User: The target is a bacterial lipocalin-like domain-containing protein: MTNPLDGKYRITSTTSYQGPIEKRSDGETEIRDGKTSRIDDAKCKWTSTFEILNDNEVKMTSVADPTNSAIDFLLTAPDGTPTREVTTYVANLKLSRKGDDKIQMSGQIHYGSDVVFLTMRKIGP

The starting minibinder is: SERLSEEELLARLRRIGVTAVLPGAEDSFIPGVWVYYLAPGVDEAEAMRLITRLRRVRAERRRRQ

Predicted complex (target, then binder):
């Protein structure tokens, strides 16, 4: 049995940040057994889980784990404070689903004075 | 004491060994979350002071928009 959200996804995001640091907004990921796992450029491990709450909502819980980079690395917590701690971000995503092939999730994640607008669209099994 | 722009604060952070990064979507699940890469031996108290000023400047800029 597979998780109903499992598959390949295109992630599209925009941010409210308008400062000089260059931003990247697109990418791909896979949900397997209801979760994702990646290591970012800052060597932080991101593990996300997806819980369907109802026909229209998914709770996404993302854990950023800086353990392998803790001495060289500070995260921005949801309230905007810098931290070396394992940090959890929670968002309720709007779910649009027609069977197993047409799945889209979208929502907002706030941290500090910025917001990320996130859309995940399934592009494959 | 003097007014520093976001760009000037980021430059000061870089000079003491702190690089602010916005990871991309292909490399992280939540792109645009700020992280700070710290060089070995960085003065963490000064880094925290500069980061706090940066957050304040960012909050003021956001409020004006």
């Amino acid at each position: 049995m597979t998780n109903p959200l499992d598959g390949k996804y295109r992630i599209t995001s925009t941010t409210s940040y308008q400062g000089p640091i260059e931003k990247r907004s697109d990418g791909e990921t896979e949900i397997r057994d209801g979760k994702t796992s990646r290591i970012d450029d800052a060597k932080c491990k991101w593990t996300s889980t997806f819980e369907i709450l109802n026909d229209n909502e998914v709770k996404m819980t993302s854990v950023a784990d800086p353990t392998n980079s803790a001495i060289d690395f500070l995260l921005t917590a949801p309230d905007g404070t810098p931290t070396r701690e394992v940090t959890t971000y929670v968002a309720n995503l709007k779910l649009s689903r027609k069977g197993d092939d047409k799945i889209q999730m979208s929502g907002q994640i706030h941290y500090g004075s910025d917001v990320v607008f996130l859309t995940m669209r399934k592009i494959g099994p | 004491s003097e007014r520093l722009s976001e760009e000037e604060l980021l430059a000061r952070l870089r000079r003491i060994g702190v690089t602010a990064v916005l990871p991309g979507a292909e490399d992280s699940f939540i792109p645009g979350v700020w992280v700070y890469y710290l060089a070995p031996g960085v003065d963490e108290a000064e880094a925290m002071r500069l980061i706090t000023r940066l957050r304040r400047v960012r909050a003021e800029r956001r409020r004006r928009q």

Where do they meet?

Model: A binder loop lies against the target's strands around Trp46, Phe50 and Tyr89. A binder strand pairs with target Asp72 and Leu74, and the helices reach target Tyr17, Pro20 and Pro82. All structures here are models, and computation, not measurement, decides whether a change strengthens, weakens or maintains binding.

User: What happens with binder leucine 10 to tyrosine and isoleucine 30 to leucine?

Model: Predicted affinity is about the same, so the parent sequence stays. Helix residue Tyr10 keeps target Pro20 and trades Ile21 for Tyr17. In the loop, Leu30 keeps isoleucine's target neighbours and adds Met60, suggesting that either aliphatic shape fits.

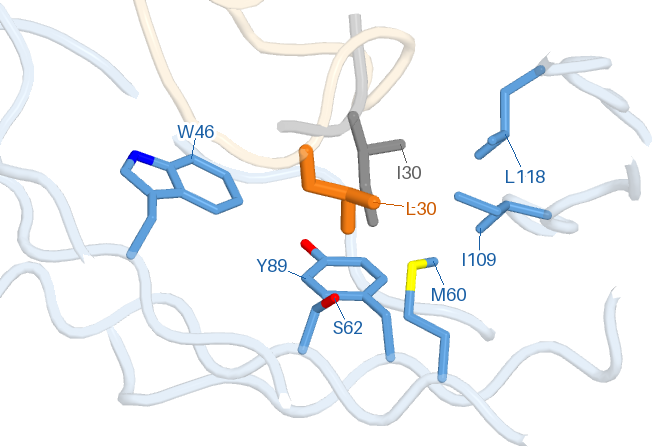
Isoleucine 30 to leucine near target Trp46, Met60 and Tyr89, with the old side chain gray, the new orange and target residues blue. In every panel, a dashed line is a polar contact in that particular model; the description keeps to bonds found in a majority of the models.

User: And tryptophan 34 to proline with methionine 48 to arginine?

Model: Predicted affinity is higher, and this becomes the parent sequence. Loop residue Pro34 exchanges target Tyr17 and Ile21 for Tyr111, retaining the backbone hydrogen bonds to Thr76. Helix residue Arg48 replaces packing on target Pro82 with a hydrogen bond to its backbone and reaches Leu74, despite the like-charged Arg84 nearby. Either substitution could be responsible.

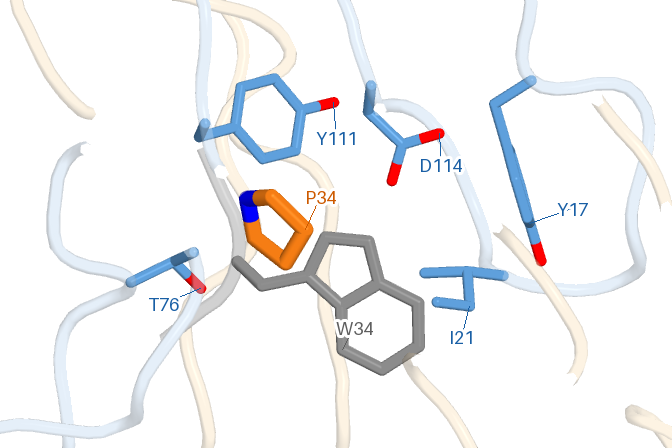
Tryptophan 34 to proline near target Tyr17, Thr76 and Tyr111.

User: What about isoleucine 30 to proline and leucine 38 to methionine?

Model: The pair is expected to enhance affinity, and both carry forward. Pro30 loses target Tyr89 but still touches Trp46, Ser62 and Ile109, and its ring may stiffen the loop. On the strand, flexible Met38 keeps its backbone bond to target Asp72 and adds Phe73.

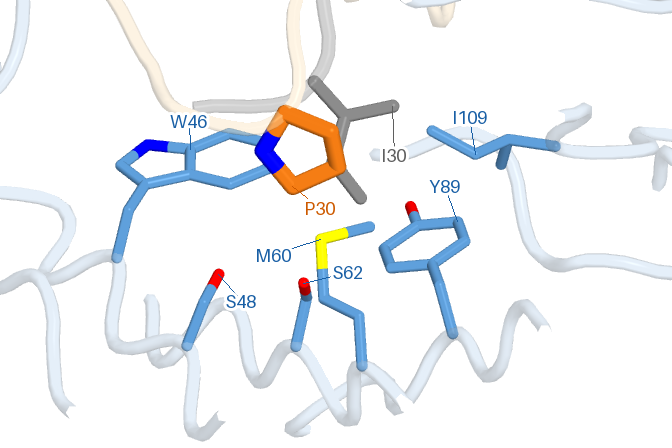
Isoleucine 30 to proline near target Trp46, Ser62 and Ile109.

User: Aspartate 27 to threonine with proline 31 to asparagine?

Model: Predicted affinity is much lower, so neither is kept. Neutral Thr27 forfeits the loop's salt bridge with target Arg24. Asn31 hydrogen-bonds to target Ser13 but gives up proline's contact with Ile11 and Leu118, probably a poor exchange on a nonpolar surface.

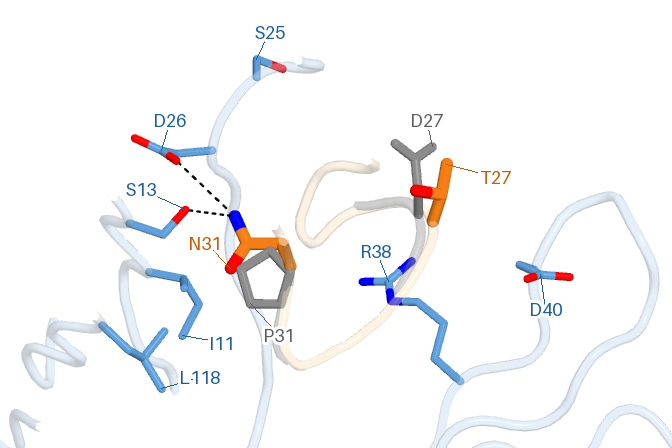
Proline 31 to asparagine and aspartate 27 to threonine near target Ile11, Ser13, Arg38 and Leu118.

User: How do proline 30 to serine and valine 33 to serine fare?

Model: They are expected to reduce affinity sharply and are discarded. The variant has no reliable modelled placement. In the parent sequence, these loop residues cover target Trp46, Ile109, Tyr89 and Tyr111, which small polar serines would probably cover poorly.

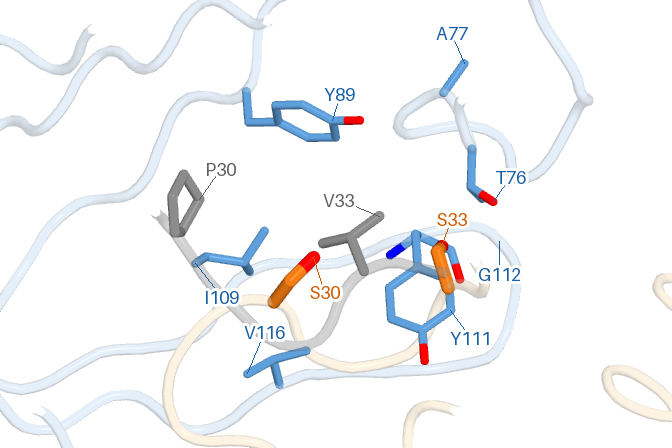
Proline 30 to serine and valine 33 to serine, overlaid on the parent sequence's pose near target Tyr89, Ile109 and Tyr111.

User: Leucine 22 to isoleucine and glutamate 44 to phenylalanine?

Model: Predicted affinity hardly changes, and the parent sequence stands. Loop residue Ile22 reproduces leucine's contacts, including backbone bonds to target Glu22 and Arg24. Helix residue Phe44 loses the salt bridge to target Arg84 but lies against it and Leu74, which may compensate.

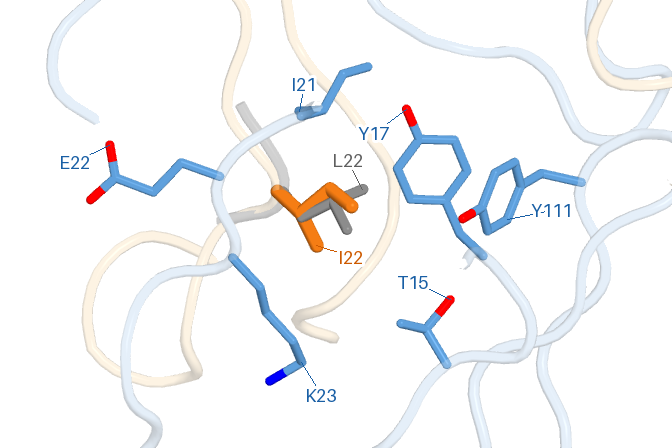
Leucine 22 to isoleucine near target Tyr17, Ile21 and Lys23.

User: What of leucine 22 to proline with methionine 38 to leucine?

Model: Affinity is expected to stay similar, and neither is adopted. The binder shifts, and Pro22, which lacks a backbone NH, loses the bonds to target Glu22 and Arg24. Leu38 lets go of target Phe73. New contacts from binder Pro23 to target Thr15 and Gln18 may offset these losses.

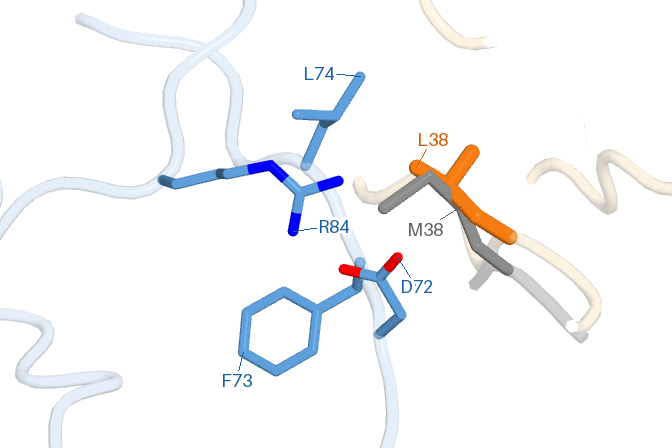
Methionine 38 to leucine near target Asp72, Phe73 and Leu74.

User: Proline 30 to phenylalanine and methionine 38 to tyrosine?

Model: Predicted affinity is far lower, so the variant is dropped. Its position on the target is too uncertain to assign contacts. An aromatic ring may crowd the space Pro30 fills beside target Trp46 and Ile109, or the one Met38 fills beside Phe73 and Leu74.

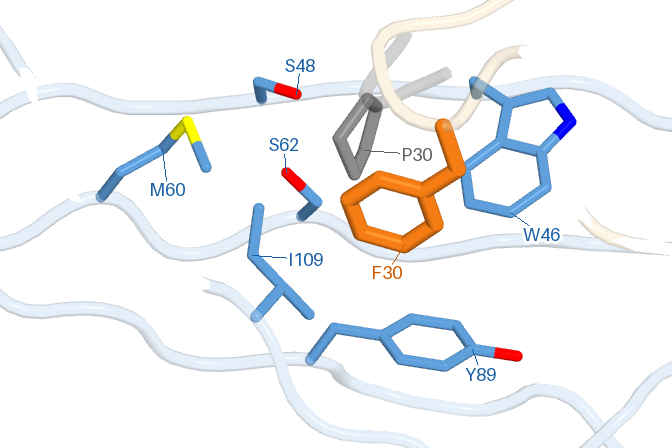
Proline 30 to phenylalanine near target Trp46, Ser62 and Ile109.

User: And glutamate 6 to phenylalanine with tyrosine 36 to tryptophan?

Model: The parent sequence remains, as predicted affinity is essentially unchanged. Helix residue Phe6 swaps a hydrogen bond to target Tyr17 for packing along Tyr17, Gln18 and Gly19. Strand residue Trp36 stays paired with target Leu74 and adds a hydrogen bond to Thr76, without evident net benefit.

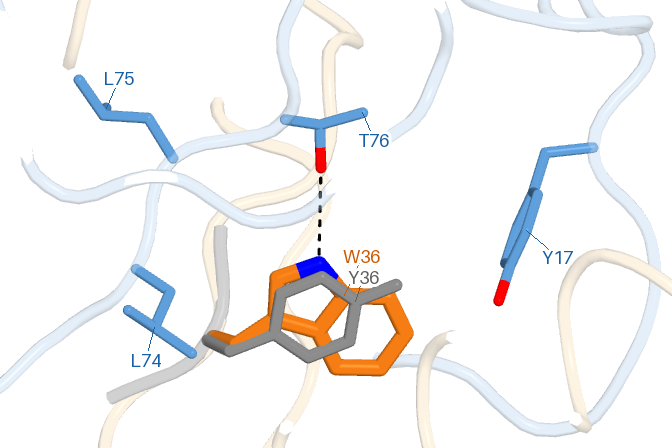
Tyrosine 36 to tryptophan near target Leu74 and Thr76.

User: What about alanine 20 to isoleucine and proline 34 to tryptophan?

Model: Predicted affinity is higher, giving a new parent sequence. Strand residue Ile20 meets target Ile21 as alanine does, but offers more nonpolar surface. Trp34 leaves target Tyr111, regains Tyr17 and Ile21, and touches Asp114. Since both directions of the position 34 swap accompany predicted gains, the partner substitutions may matter more.

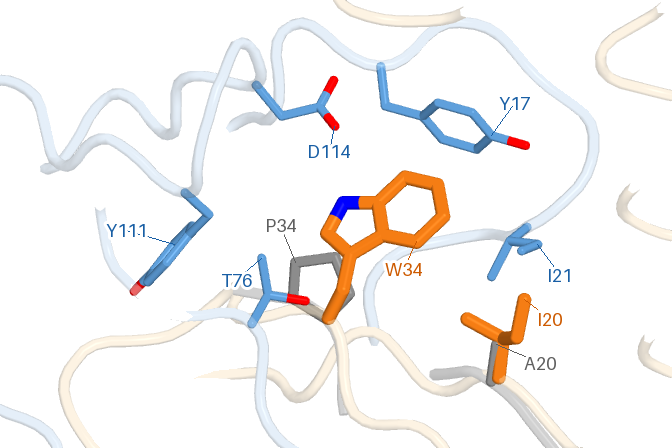
Proline 34 to tryptophan and alanine 20 to isoleucine near target Tyr17, Ile21 and Asp114.

User: Glutamate 44 to leucine with isoleucine 51 to glutamine?

Model: These are expected to reduce affinity greatly and are set aside. No dependable binding arrangement emerges. Leu44 cannot form glutamate's salt bridge with target Arg84, while Gln51 makes the helix's nonpolar contact with target Pro82 polar. The earlier Phe44 variant tolerates losing that bridge, so position 51 is the likelier cause, though untested alone.

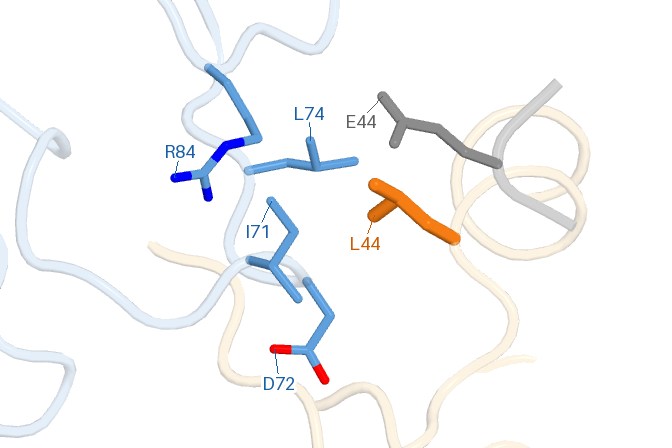
Glutamate 44 to leucine near target Asp72, Leu74 and Arg84.

User: Leucine 22 to aspartate and arginine 55 to tyrosine?

Model: Predicted affinity is much lower, and the parent sequence holds. Asp22 only grazes the target, losing leucine's packing on Ile21 and Lys23 and its backbone bond to Arg24. Helix residue Tyr55 rests on target Gly80, giving up arginine's salt bridge to Asp114 and hydrogen bond to the Tyr111 backbone. The Pro22 variant tolerates losing similar contacts, so the altered charges may matter more.

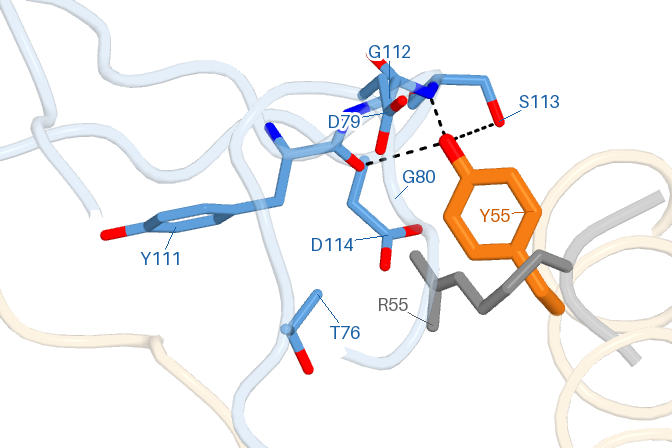
Arginine 55 to tyrosine near target Gly80, Tyr111 and Asp114.

User: How about isoleucine 20 to methionine with tryptophan 34 to histidine?

Model: The variant is expected to reduce affinity and is not retained. Met20 adds target Tyr17 to its Ile21 contact. The smaller, more polar His34 keeps target Tyr17 and Thr76 but loses Ile21 and Asp114. Binder residues 21 and 22 also lose contacts with target Arg24, so the cost may be spread out.

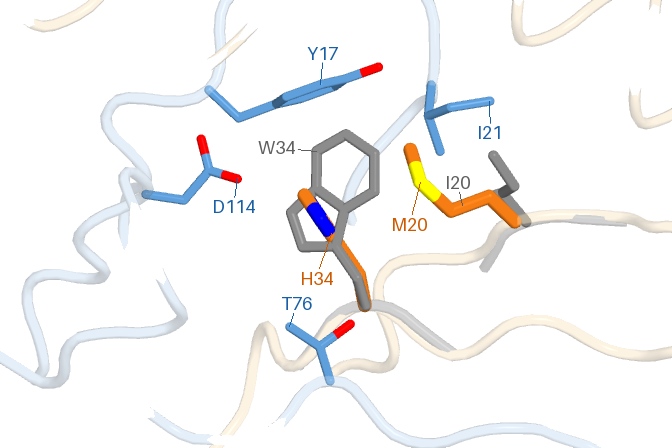
Tryptophan 34 to histidine and isoleucine 20 to methionine near target Tyr17, Ile21 and Thr76.

User: Valine 35 to isoleucine and arginine 58 to tryptophan?

Model: Together they are expected to enhance affinity, and both enter the parent sequence. Strand residue Ile35 meets the same target Phe73 and Leu75 with a slightly larger side chain. Helix residue Trp58 keeps target Tyr17 but surrenders the Asp114 salt bridge. Fuller nonpolar packing at either position could explain the result.

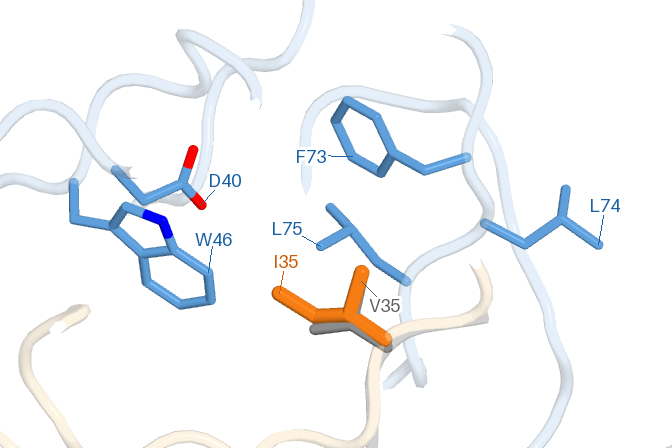
Valine 35 to isoleucine near target Phe73 and Leu75.

User: Serine 28 to glycine with phenylalanine 29 to tyrosine?

Model: Predicted affinity is lower, so both are left out. Gly28 loses target Trp46 and may loosen the loop. Phe29 sits among target Ile11, Ser48, Phe50, Met60, Leu118 and Met120, whereas Tyr29 retains only Ser48. Its hydroxyl probably suits this largely nonpolar pocket poorly.

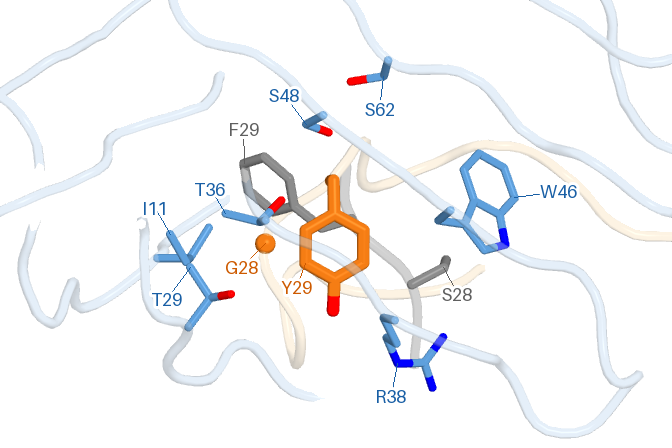
Phenylalanine 29 to tyrosine and serine 28 to glycine near target Ile11, Trp46 and Ser48.

User: And glycine 24 to histidine with tyrosine 36 to methionine?

Model: Predicted affinity is far lower, leaving the parent sequence in place. Loop position 24 makes little contact either way, and Met36 keeps target Leu74 while adding Leu75 and Pro82, so their own contacts do not explain the drop. Replacing glycine may distort the loop, since binder Leu22 and Ala25 lose backbone bonds to target Arg24 and Asp26.

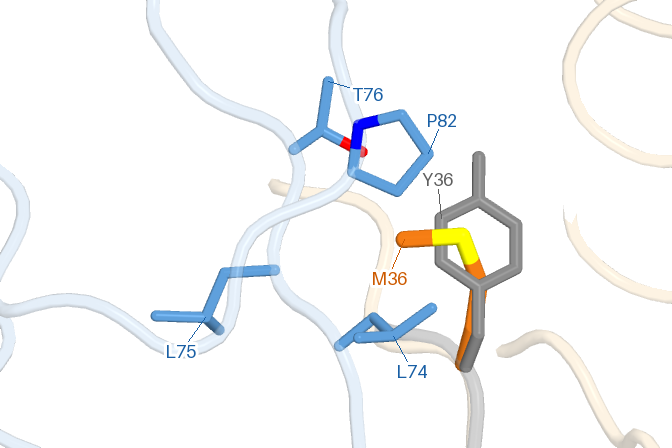
Tyrosine 36 to methionine near target Leu74, Leu75 and Pro82.

User: Which design comes out best, and what does this target want?

Model: The best carries Ile20, Pro30, Ile35, Met38, Arg48 and Trp58, with a confidently modelled interface and much higher predicted affinity than the start: SERLSEEELLARLRRIGVTIVLPGAEDSFPPGVWIYYMAPGVDEAEARRLITRLRRVWAERRRRQ

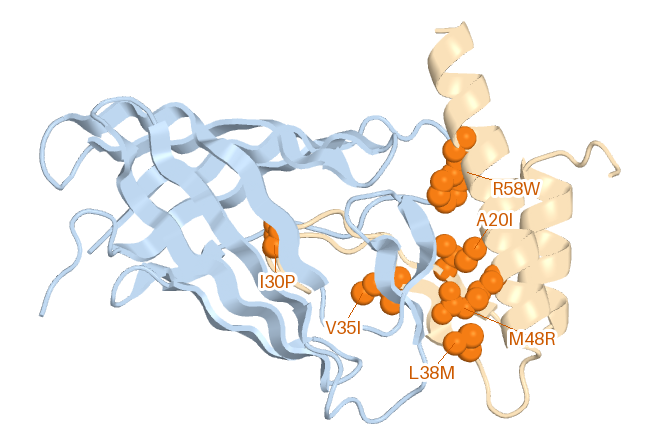
The final complex, with the target pale blue, the binder pale orange and side chains differing from the start as orange spheres.

Because the substitutions come in pairs, individual preferences are inferences. The predictions favor a nonpolar binder loop: Phe29 in the pocket around target Phe50, a compact proline or aliphatic residue at 30, Pro31 by target Leu118, and Val33 against target Tyr89 and Tyr111. They also favor backbone bonds from binder positions 34, 36 and 38 to target Thr76, Leu74 and Asp72, with Ile35 against target Phe73 and Leu75.

Around that core, they favor binder Ile20 and Trp58 by target Ile21 and Tyr17, Ile51 and Arg48 at target Pro82, and Asp27 and Arg55 opposite target Arg24 and Asp114. Binder positions 6, 10 and 44 appear more forgiving. The predictions argue against polar replacements at binder positions 29, 30, 31, 33 and 51, aromatic bulk at 30 or 38, aspartate at 22, and giving up Gly24 or the aromatic ring at 36.